# Mutating a minibinder against a Colwellia EAL domain-containing protein

The target was an EAL domain-containing protein from unclassified Colwellia, possibly just one domain of it.

Target sequence: MVEIIETVNVSDELVFNVAQLHKKGYVIALDDYDFESKWEVFFPYISIIKVDIEQVTFTQIEGLKKRLLSTNSHIKIIAERIETNQQYQQFKALAIDYYQGYFFTNPK

Starting binder: QNFSAGFNGPGFLFFPPGSSFVPYSEEELRQARRYSRQAMMMEEEEMREFLRRVVLEMHGGKISEAELDEQTEDLMSVYRSMKQ

Modelled complex:
Amino acid sequence: MVEIIETVNVSDELVFNVAQLHKKGYVIALDDYDFESKWEVFFPYISIIKVDIEQVTFTQIEGLKKRLLSTNSHIKIIAERIETNQQYQQFKALAIDYYQGYFFTNPK
Amino acid sequence: QNFSAGFNGPGFLFFPPGSSFVPYSEEELRQARRYSRQAMMMEEEEMREFLRRVVLEMHGGKISEAELDEQTEDLMSVYRSMKQ
Repeated sequence: MVEIIETVNVSDELVFNVAQLHKKGYVIALDDYDFESKWEVFFPYISIIKVDIEQVTFTQIEGLKKRLLSTNSHIKIIAERIETNQQYQQFKALAIDYYQGYFFTNPK
Repeated sequence: QNFSAGFNGPGFLFFPPGSSFVPYSEEELRQARRYSRQAMMMEEEEMREFLRRVVLEMHGGKISEAELDEQTEDLMSVYRSMKQ
């Protein structure tokens, strides 16, 4: 897994290369999505959006889910930093596709 | 909003065709983030060698030399476009 974390200007060359990897069968995730519009050009080429529930609001994630279902239904959402059952139940009601966090990594 | 002042922010995770598609572990994420910071200081040949090892590991060592070279160069192309 190769992660690119730095603040990067969105360029035509970057979009082209991401699109080429998608065409070749790479699975691509957008990590730490911050709801900035500049990332939306990549949506046709990604399969996963990961959101940190401590950085974004419930309303933002709800809006994202509704938008993706209508315009980019191939994209799955992973909600990160779920640490309590209450958080889990809150986001489960939104039918978020996958969940990650300490809550899920603790053995019972 | 622009995150140009920080080392955190949105990024891409790539899973090559034929490799294991498993969500990253926390340790794998920390290692990738250290590498991304170091990569900005690396010569292109050092970057290619590192990416080659990563691709090989993602396939559990079971990938042809031709596919390993191709996927390594695929990832190099993305890294080059991010440095501009």

All structures here were modeled, so every effect on binding is a prediction rather than a measurement.

## p.Phe15Met + p.Phe21Tyr

The first candidate, p.Phe15Met + p.Phe21Tyr, was predicted to be neutral, so the starting binder remained the parent sequence. In the binder's second strand, Met15 kept the backbone hydrogen bond to target Val27 but no longer packed against it. Loop residue 21 also lost its Val27 contact, suggesting that this packing was dispensable.

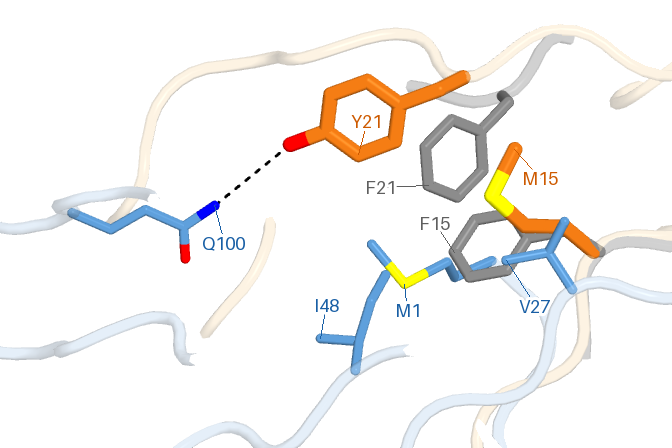
p.Phe15Met + p.Phe21Tyr, with old side chains in gray, new ones in orange, and target residues Met1, Val27, Ile48 and Gln100 in blue. Throughout, dashed lines are the polar contacts of just the one model drawn; the text goes by what most predictions agree on, which may be fewer bonds.

## p.Leu75Ile

Predicted affinity was essentially unchanged by p.Leu75Ile, which was not kept. This position in the binder's third helix traded target Val2 for Tyr26. The pose shifted, and binder Phe12 gained contact with target Val18 while losing its backbone hydrogen bond to target Ile4.

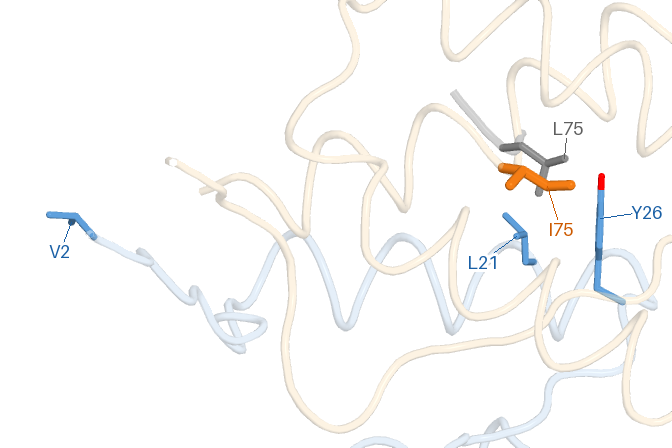
p.Leu75Ile with target Val2, Leu21 and Tyr26.

## p.Pro16Phe

p.Pro16Phe was predicted to be strongly deleterious and was discarded. Both side chains lay against target Tyr26, so the contacts did not explain the drop. Proline's rigid ring may have helped shape the loop leaving the second strand.

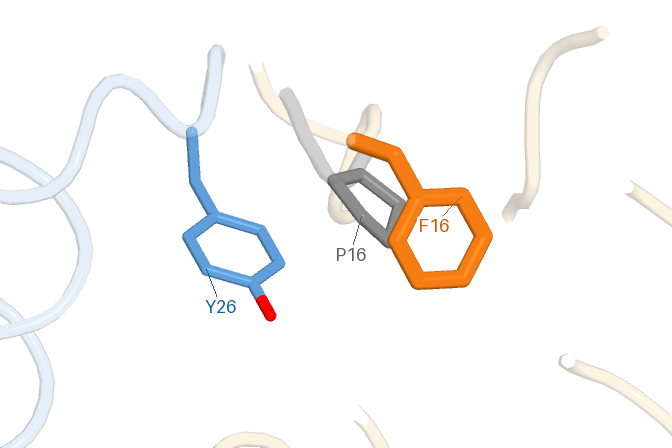
p.Pro16Phe with target Tyr26.

## p.Gly11Leu + p.Leu29Gln

The candidate p.Gly11Leu + p.Leu29Gln outperformed the parent sequence in silico and replaced it. Strand residue 11 kept its backbone hydrogen bond to target Asp31, while residue 29, in the first helix, stopped grazing target Glu3. The pose shifted, and binder Phe12 and Leu13 lost contacts with target Met1, Glu3 and Ile4. Leucine may have stiffened the strand relative to glycine, but neither mutation was tested alone.

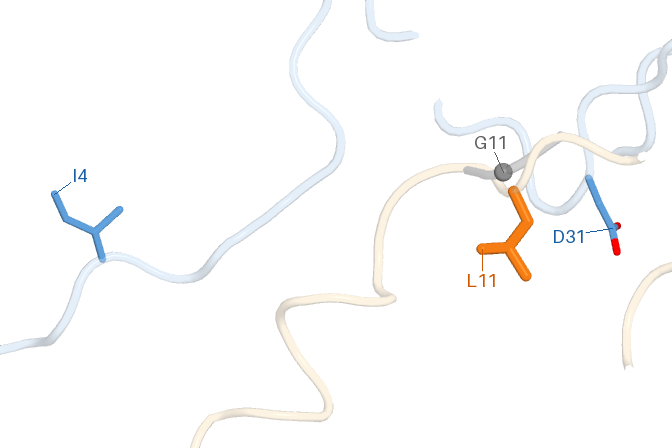
p.Gly11Leu with target Ile4 and Asp31.

## p.Ser77Thr

The predicted effect of p.Ser77Thr was negligible, and the parent sequence stood. In a shifted pose, this third-helix residue exchanged a hydrogen bond from its backbone to target Asn17 for packing against the same residue.

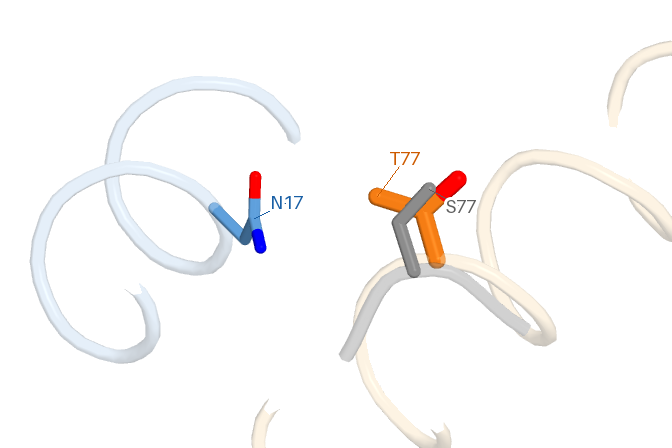
p.Ser77Thr with target Asn17.

## p.Pro17Tyr + p.Arg33Met

With p.Pro17Tyr + p.Arg33Met, predicted affinity was far lower, and both were dropped. Binder Tyr17 kept the loop's contacts with target Gly25 and Tyr26 and added Lys24. In the first helix, uncharged Met33 could not reproduce arginine's salt bridge to target Asp32 and only brushed Asp31 and Lys50. Losing either the charge or the proline's rigidity could have been responsible.

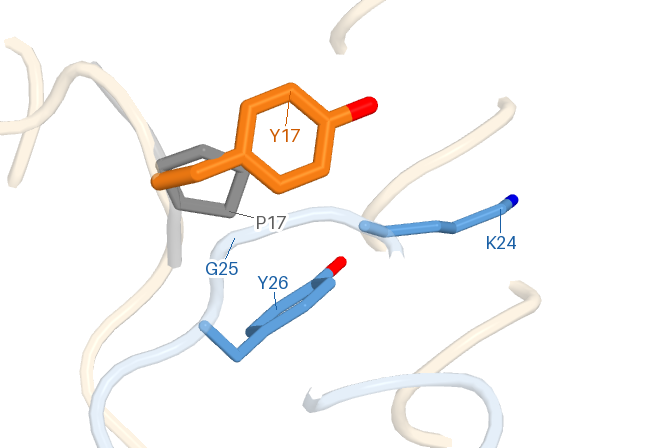
p.Pro17Tyr with target Lys24, Gly25 and Tyr26.

## p.Pro10Ile + p.Phe12Leu

p.Pro10Ile + p.Phe12Leu performed about as well as the parent sequence in silico and was not adopted. Loop residue 10 retained target Tyr33, Asp34 and Trp39 and added Leu30 as the pose shifted. The smaller Leu12 on the strand lost target Trp39 but held Leu30 and Phe42. Together, these aliphatic side chains seemed adequate for this largely hydrophobic patch.

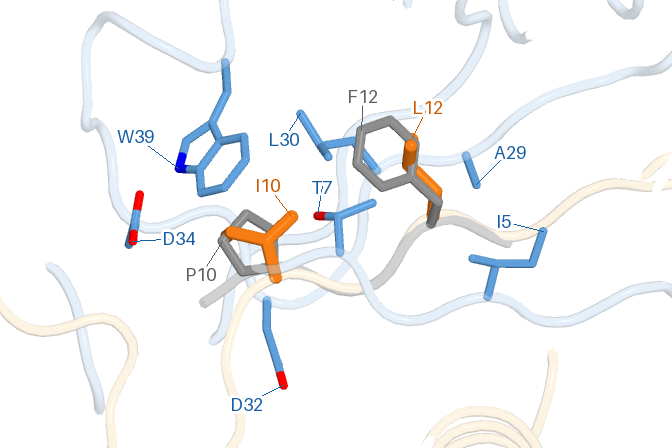
p.Pro10Ile + p.Phe12Leu with target residues including Leu30, Asp34 and Trp39.

## p.Asp74Gly

p.Asp74Gly had a negative predicted effect and was set aside. From the third helix, Asp74 had formed a salt bridge with target Lys24, hydrogen-bonded to Tyr26 and rested against Leu21. Glycine kept only a faint Leu21 contact. Binder Glu70 lost its own salt bridge to Lys24 too, so weaker charge pairing was a likely cause.

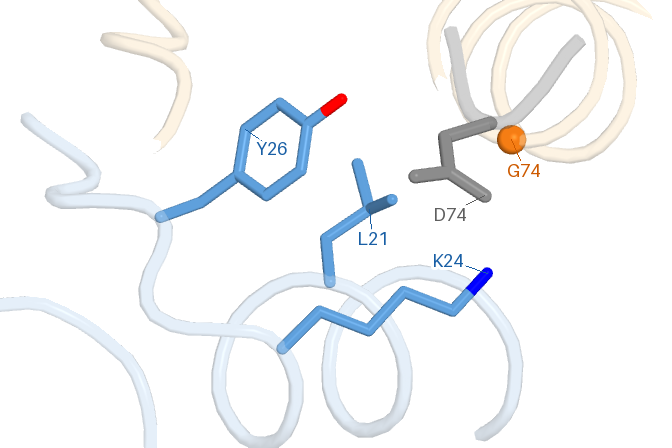
p.Asp74Gly with target Leu21, Lys24 and Tyr26.

## p.Tyr79Phe

Predicted affinity was much higher with p.Tyr79Phe, and this candidate became the parent sequence. Neither side chain at this third-helix position made lasting contact with the target. Elsewhere, binder Gly6 gained a backbone hydrogen bond to target Glu6, binder Tyr24 reached target Lys76, and binder Gln29 hydrogen-bonded to target Lys50. Removing the hydroxyl may have improved the binder's internal packing and thereby repositioned these segments.

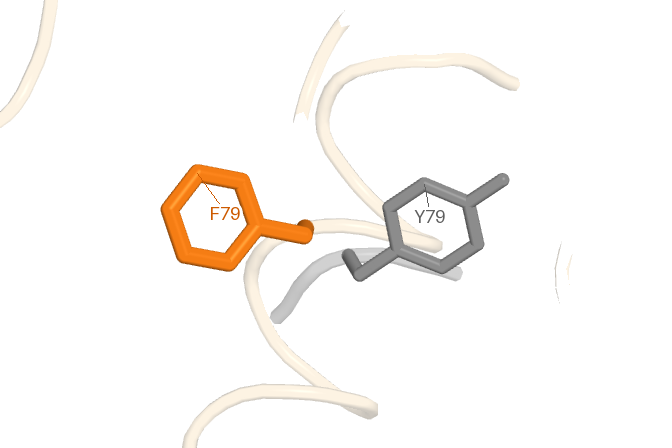
p.Tyr79Phe, with no target residue close enough to be drawn.

## p.Ser4Ala + p.Glu26Pro

The pair p.Ser4Ala + p.Glu26Pro underperformed in silico and was not retained. Loop residue 4 lost its light touch on target Glu3 and Ile5, and first-helix residue 26 largely withdrew from target Gln100. Binder Gln29 gained contacts with target Asp31 and Asp32, but binder Asn8 lost its backbone pairing with target Glu6, which may have mattered more.

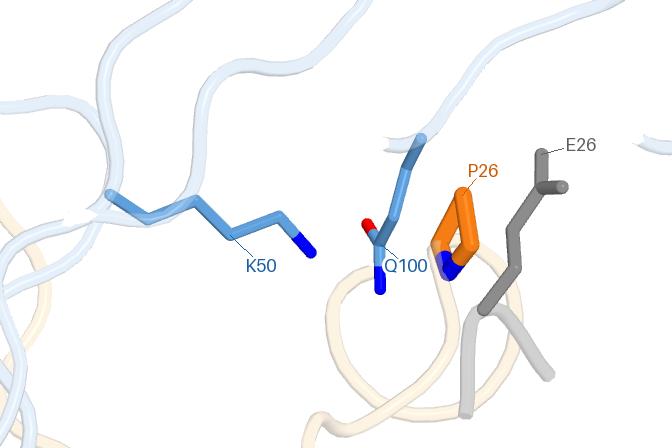
p.Glu26Pro with target Lys50 and Gln100, the old binder laid onto the new pose.

## p.Phe15His + p.Val78Lys

For p.Phe15His + p.Val78Lys, the predicted effect was strongly negative, and the parent sequence stayed. Strand residue Phe15 had paired with target Val27, and third-helix Val78 had nestled against target Asn17 and Leu21. The candidate had no reliable pose to inspect. Placing a charge beside Leu21 could have been costly, though histidine may also have contributed.

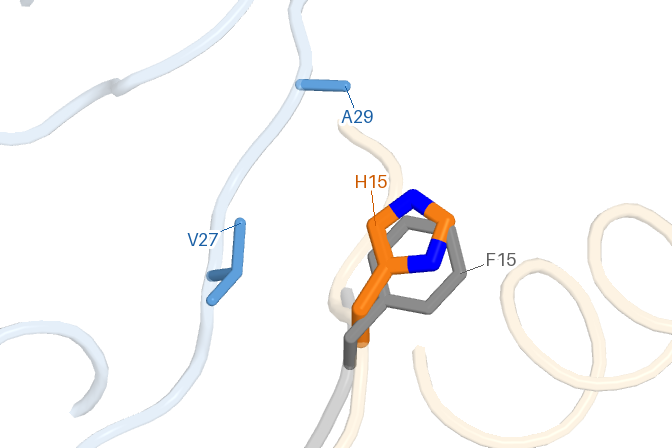
p.Phe15His with target Val27 and Ala29.

## p.Pro16Met + p.Gln71Tyr

p.Pro16Met + p.Gln71Tyr gave a much lower predicted affinity and went no further. Loop residue 16 still met target Tyr26, and third-helix residue 71 still only skimmed it. However, the pose moved, and binder Gly6 and Asn8 lost their backbone bonds to target Glu6. This again hinted that Pro16 had a structural role, although the tyrosine's share was unknown.

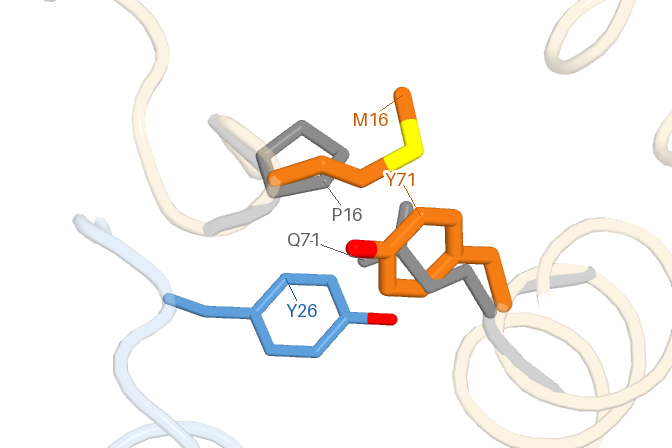
p.Pro16Met + p.Gln71Tyr with target Tyr26.

## p.Gly6Asn + p.Pro10Phe

The candidate p.Gly6Asn + p.Pro10Phe fell far below the parent sequence in silico and was abandoned. In the first strand, Asn6 lost glycine's backbone pairing with target Glu6, and neighboring Phe7 and Asn8 also let go as the pose shifted. Binder Phe10 kept only target Trp39, giving up Leu30, Asp32, Tyr33 and Asp34. Either larger side chain might have disrupted the local fit.

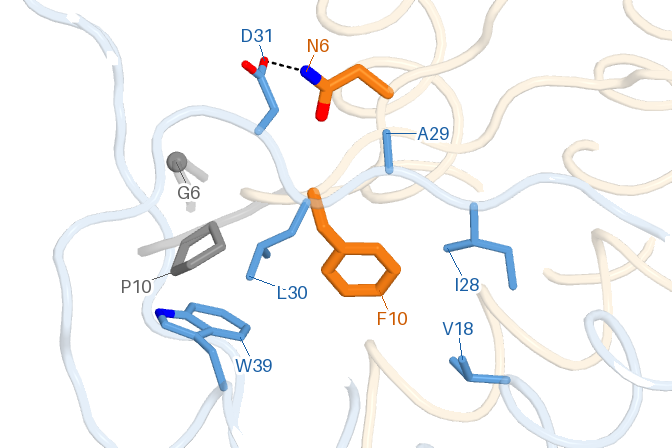
p.Gly6Asn + p.Pro10Phe with target residues including Leu30, Asp31 and Trp39, the old binder laid onto the new pose.

## p.Asp74Ala

p.Asp74Ala was predicted to be highly deleterious and was rejected. Alanine still touched target Lys24 but offered neither the salt bridge nor the hydrogen bond to Tyr26, and binder Gln71 bonding to that tyrosine evidently did not compensate. The backbone bonds to target Glu6 also disappeared. Because alanine favors helices, the glycine and alanine results together pointed to the missing carboxylate rather than helix flexibility alone.

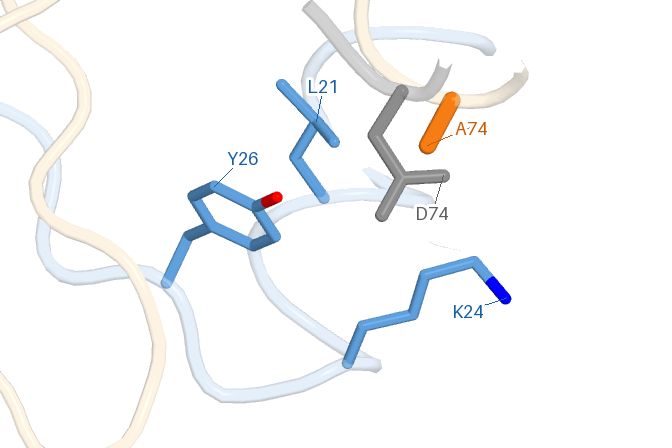
p.Asp74Ala with target Leu21, Lys24 and Tyr26.

## p.Ser81Phe

Predicted affinity was far lower for p.Ser81Phe, leaving the parent sequence in place. Near the end of the third helix, phenylalanine kept serine's contacts with target Glu13 and Leu14 but could not hydrogen-bond to Asn17. Its bulk probably drove the accompanying pose shift, in which binder Val78 gained target Leu14 and Val18 while the pairing with target Glu6 broke.

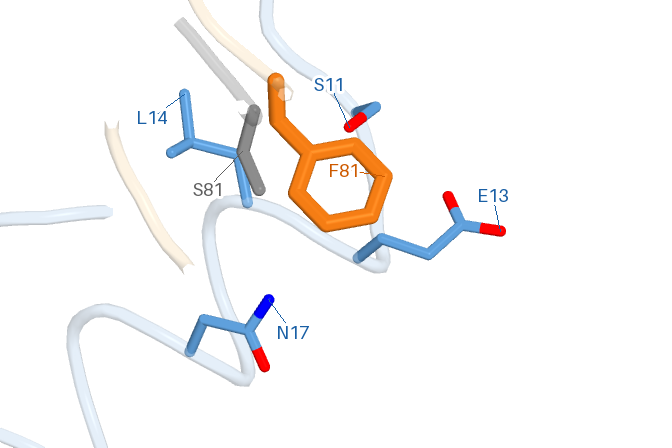
p.Ser81Phe with target Ser11, Glu13, Leu14 and Asn17.

## p.Ser77Tyr

p.Ser77Tyr was predicted to be neutral and was not carried forward. The hydrogen bond from this residue's backbone to target Asn17 survived, while binder Phe7 gained target Thr7 and Val8 and binder Pro10 lost target Leu30. As with threonine, the side chain here seemed to matter little.

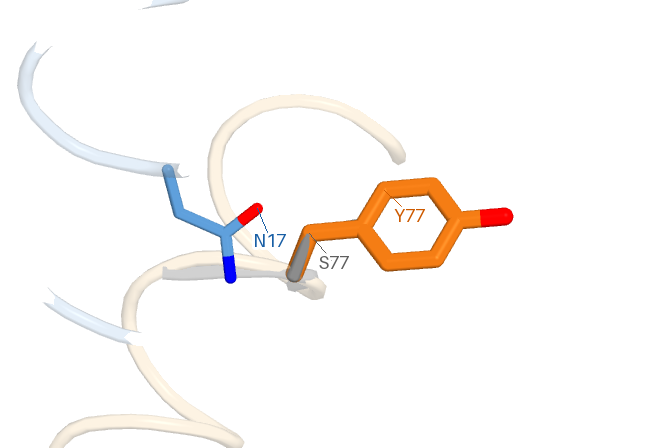
p.Ser77Tyr with target Asn17.

## The final design

The best design carried p.Gly11Leu + p.Leu29Gln + p.Tyr79Phe. It far outperformed the starting binder in silico, and its interface was modeled with confidence.

Final sequence: QNFSAGFNGPLFLFFPPGSSFVPYSEEEQRQARRYSRQAMMMEEEEMREFLRRVVLEMHGGKISEAELDEQTEDLMSVFRSMKQ

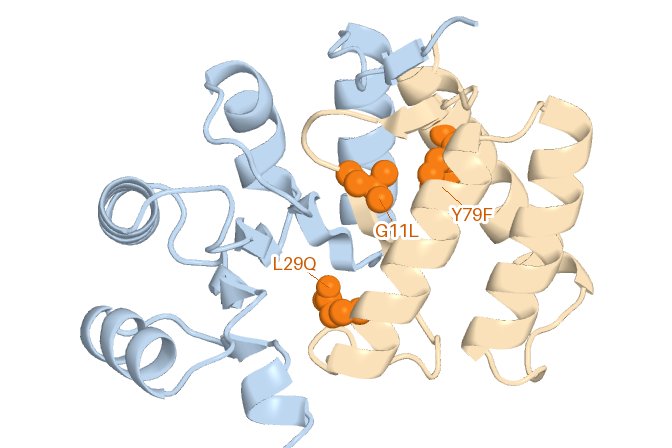
The final complex, with the target in pale blue, the binder in pale orange and side chains that differ from the start as orange spheres.

## What this target wants from a binder

The predictions favored backbone pairing along two stretches: binder residues 11, 13 and 15 with target Asp31, Ala29 and Val27, and binder Gly6 and Asn8 with target Glu6. The latter pairing vanished in several weaker candidates. Hydrophobic binder residues 10, 12 and 14 covered target Trp39, Leu30, Phe42, Leu21 and Ile28, with isoleucine at 10 and leucine at 12 tolerated together.

On the binder's third helix, the models preferred Asp74 facing target Lys24 and Tyr26, a small hydrogen-bonding Ser81 beside target Asn17, and phenylalanine over tyrosine at 79, away from the interface. Position 77 was permissive, and 75 accepted leucine or isoleucine. Pro16 was favored in the loop by target Tyr26.

The clearest changes to avoid were removing the acid at binder position 74 and placing phenylalanine at 16 or 81. On evidence from paired mutations only, the predictions also favored keeping binder Gly6, Pro17, a positive Arg33 near target Asp31 and Asp32, and a nonpolar Val78 against target Leu21.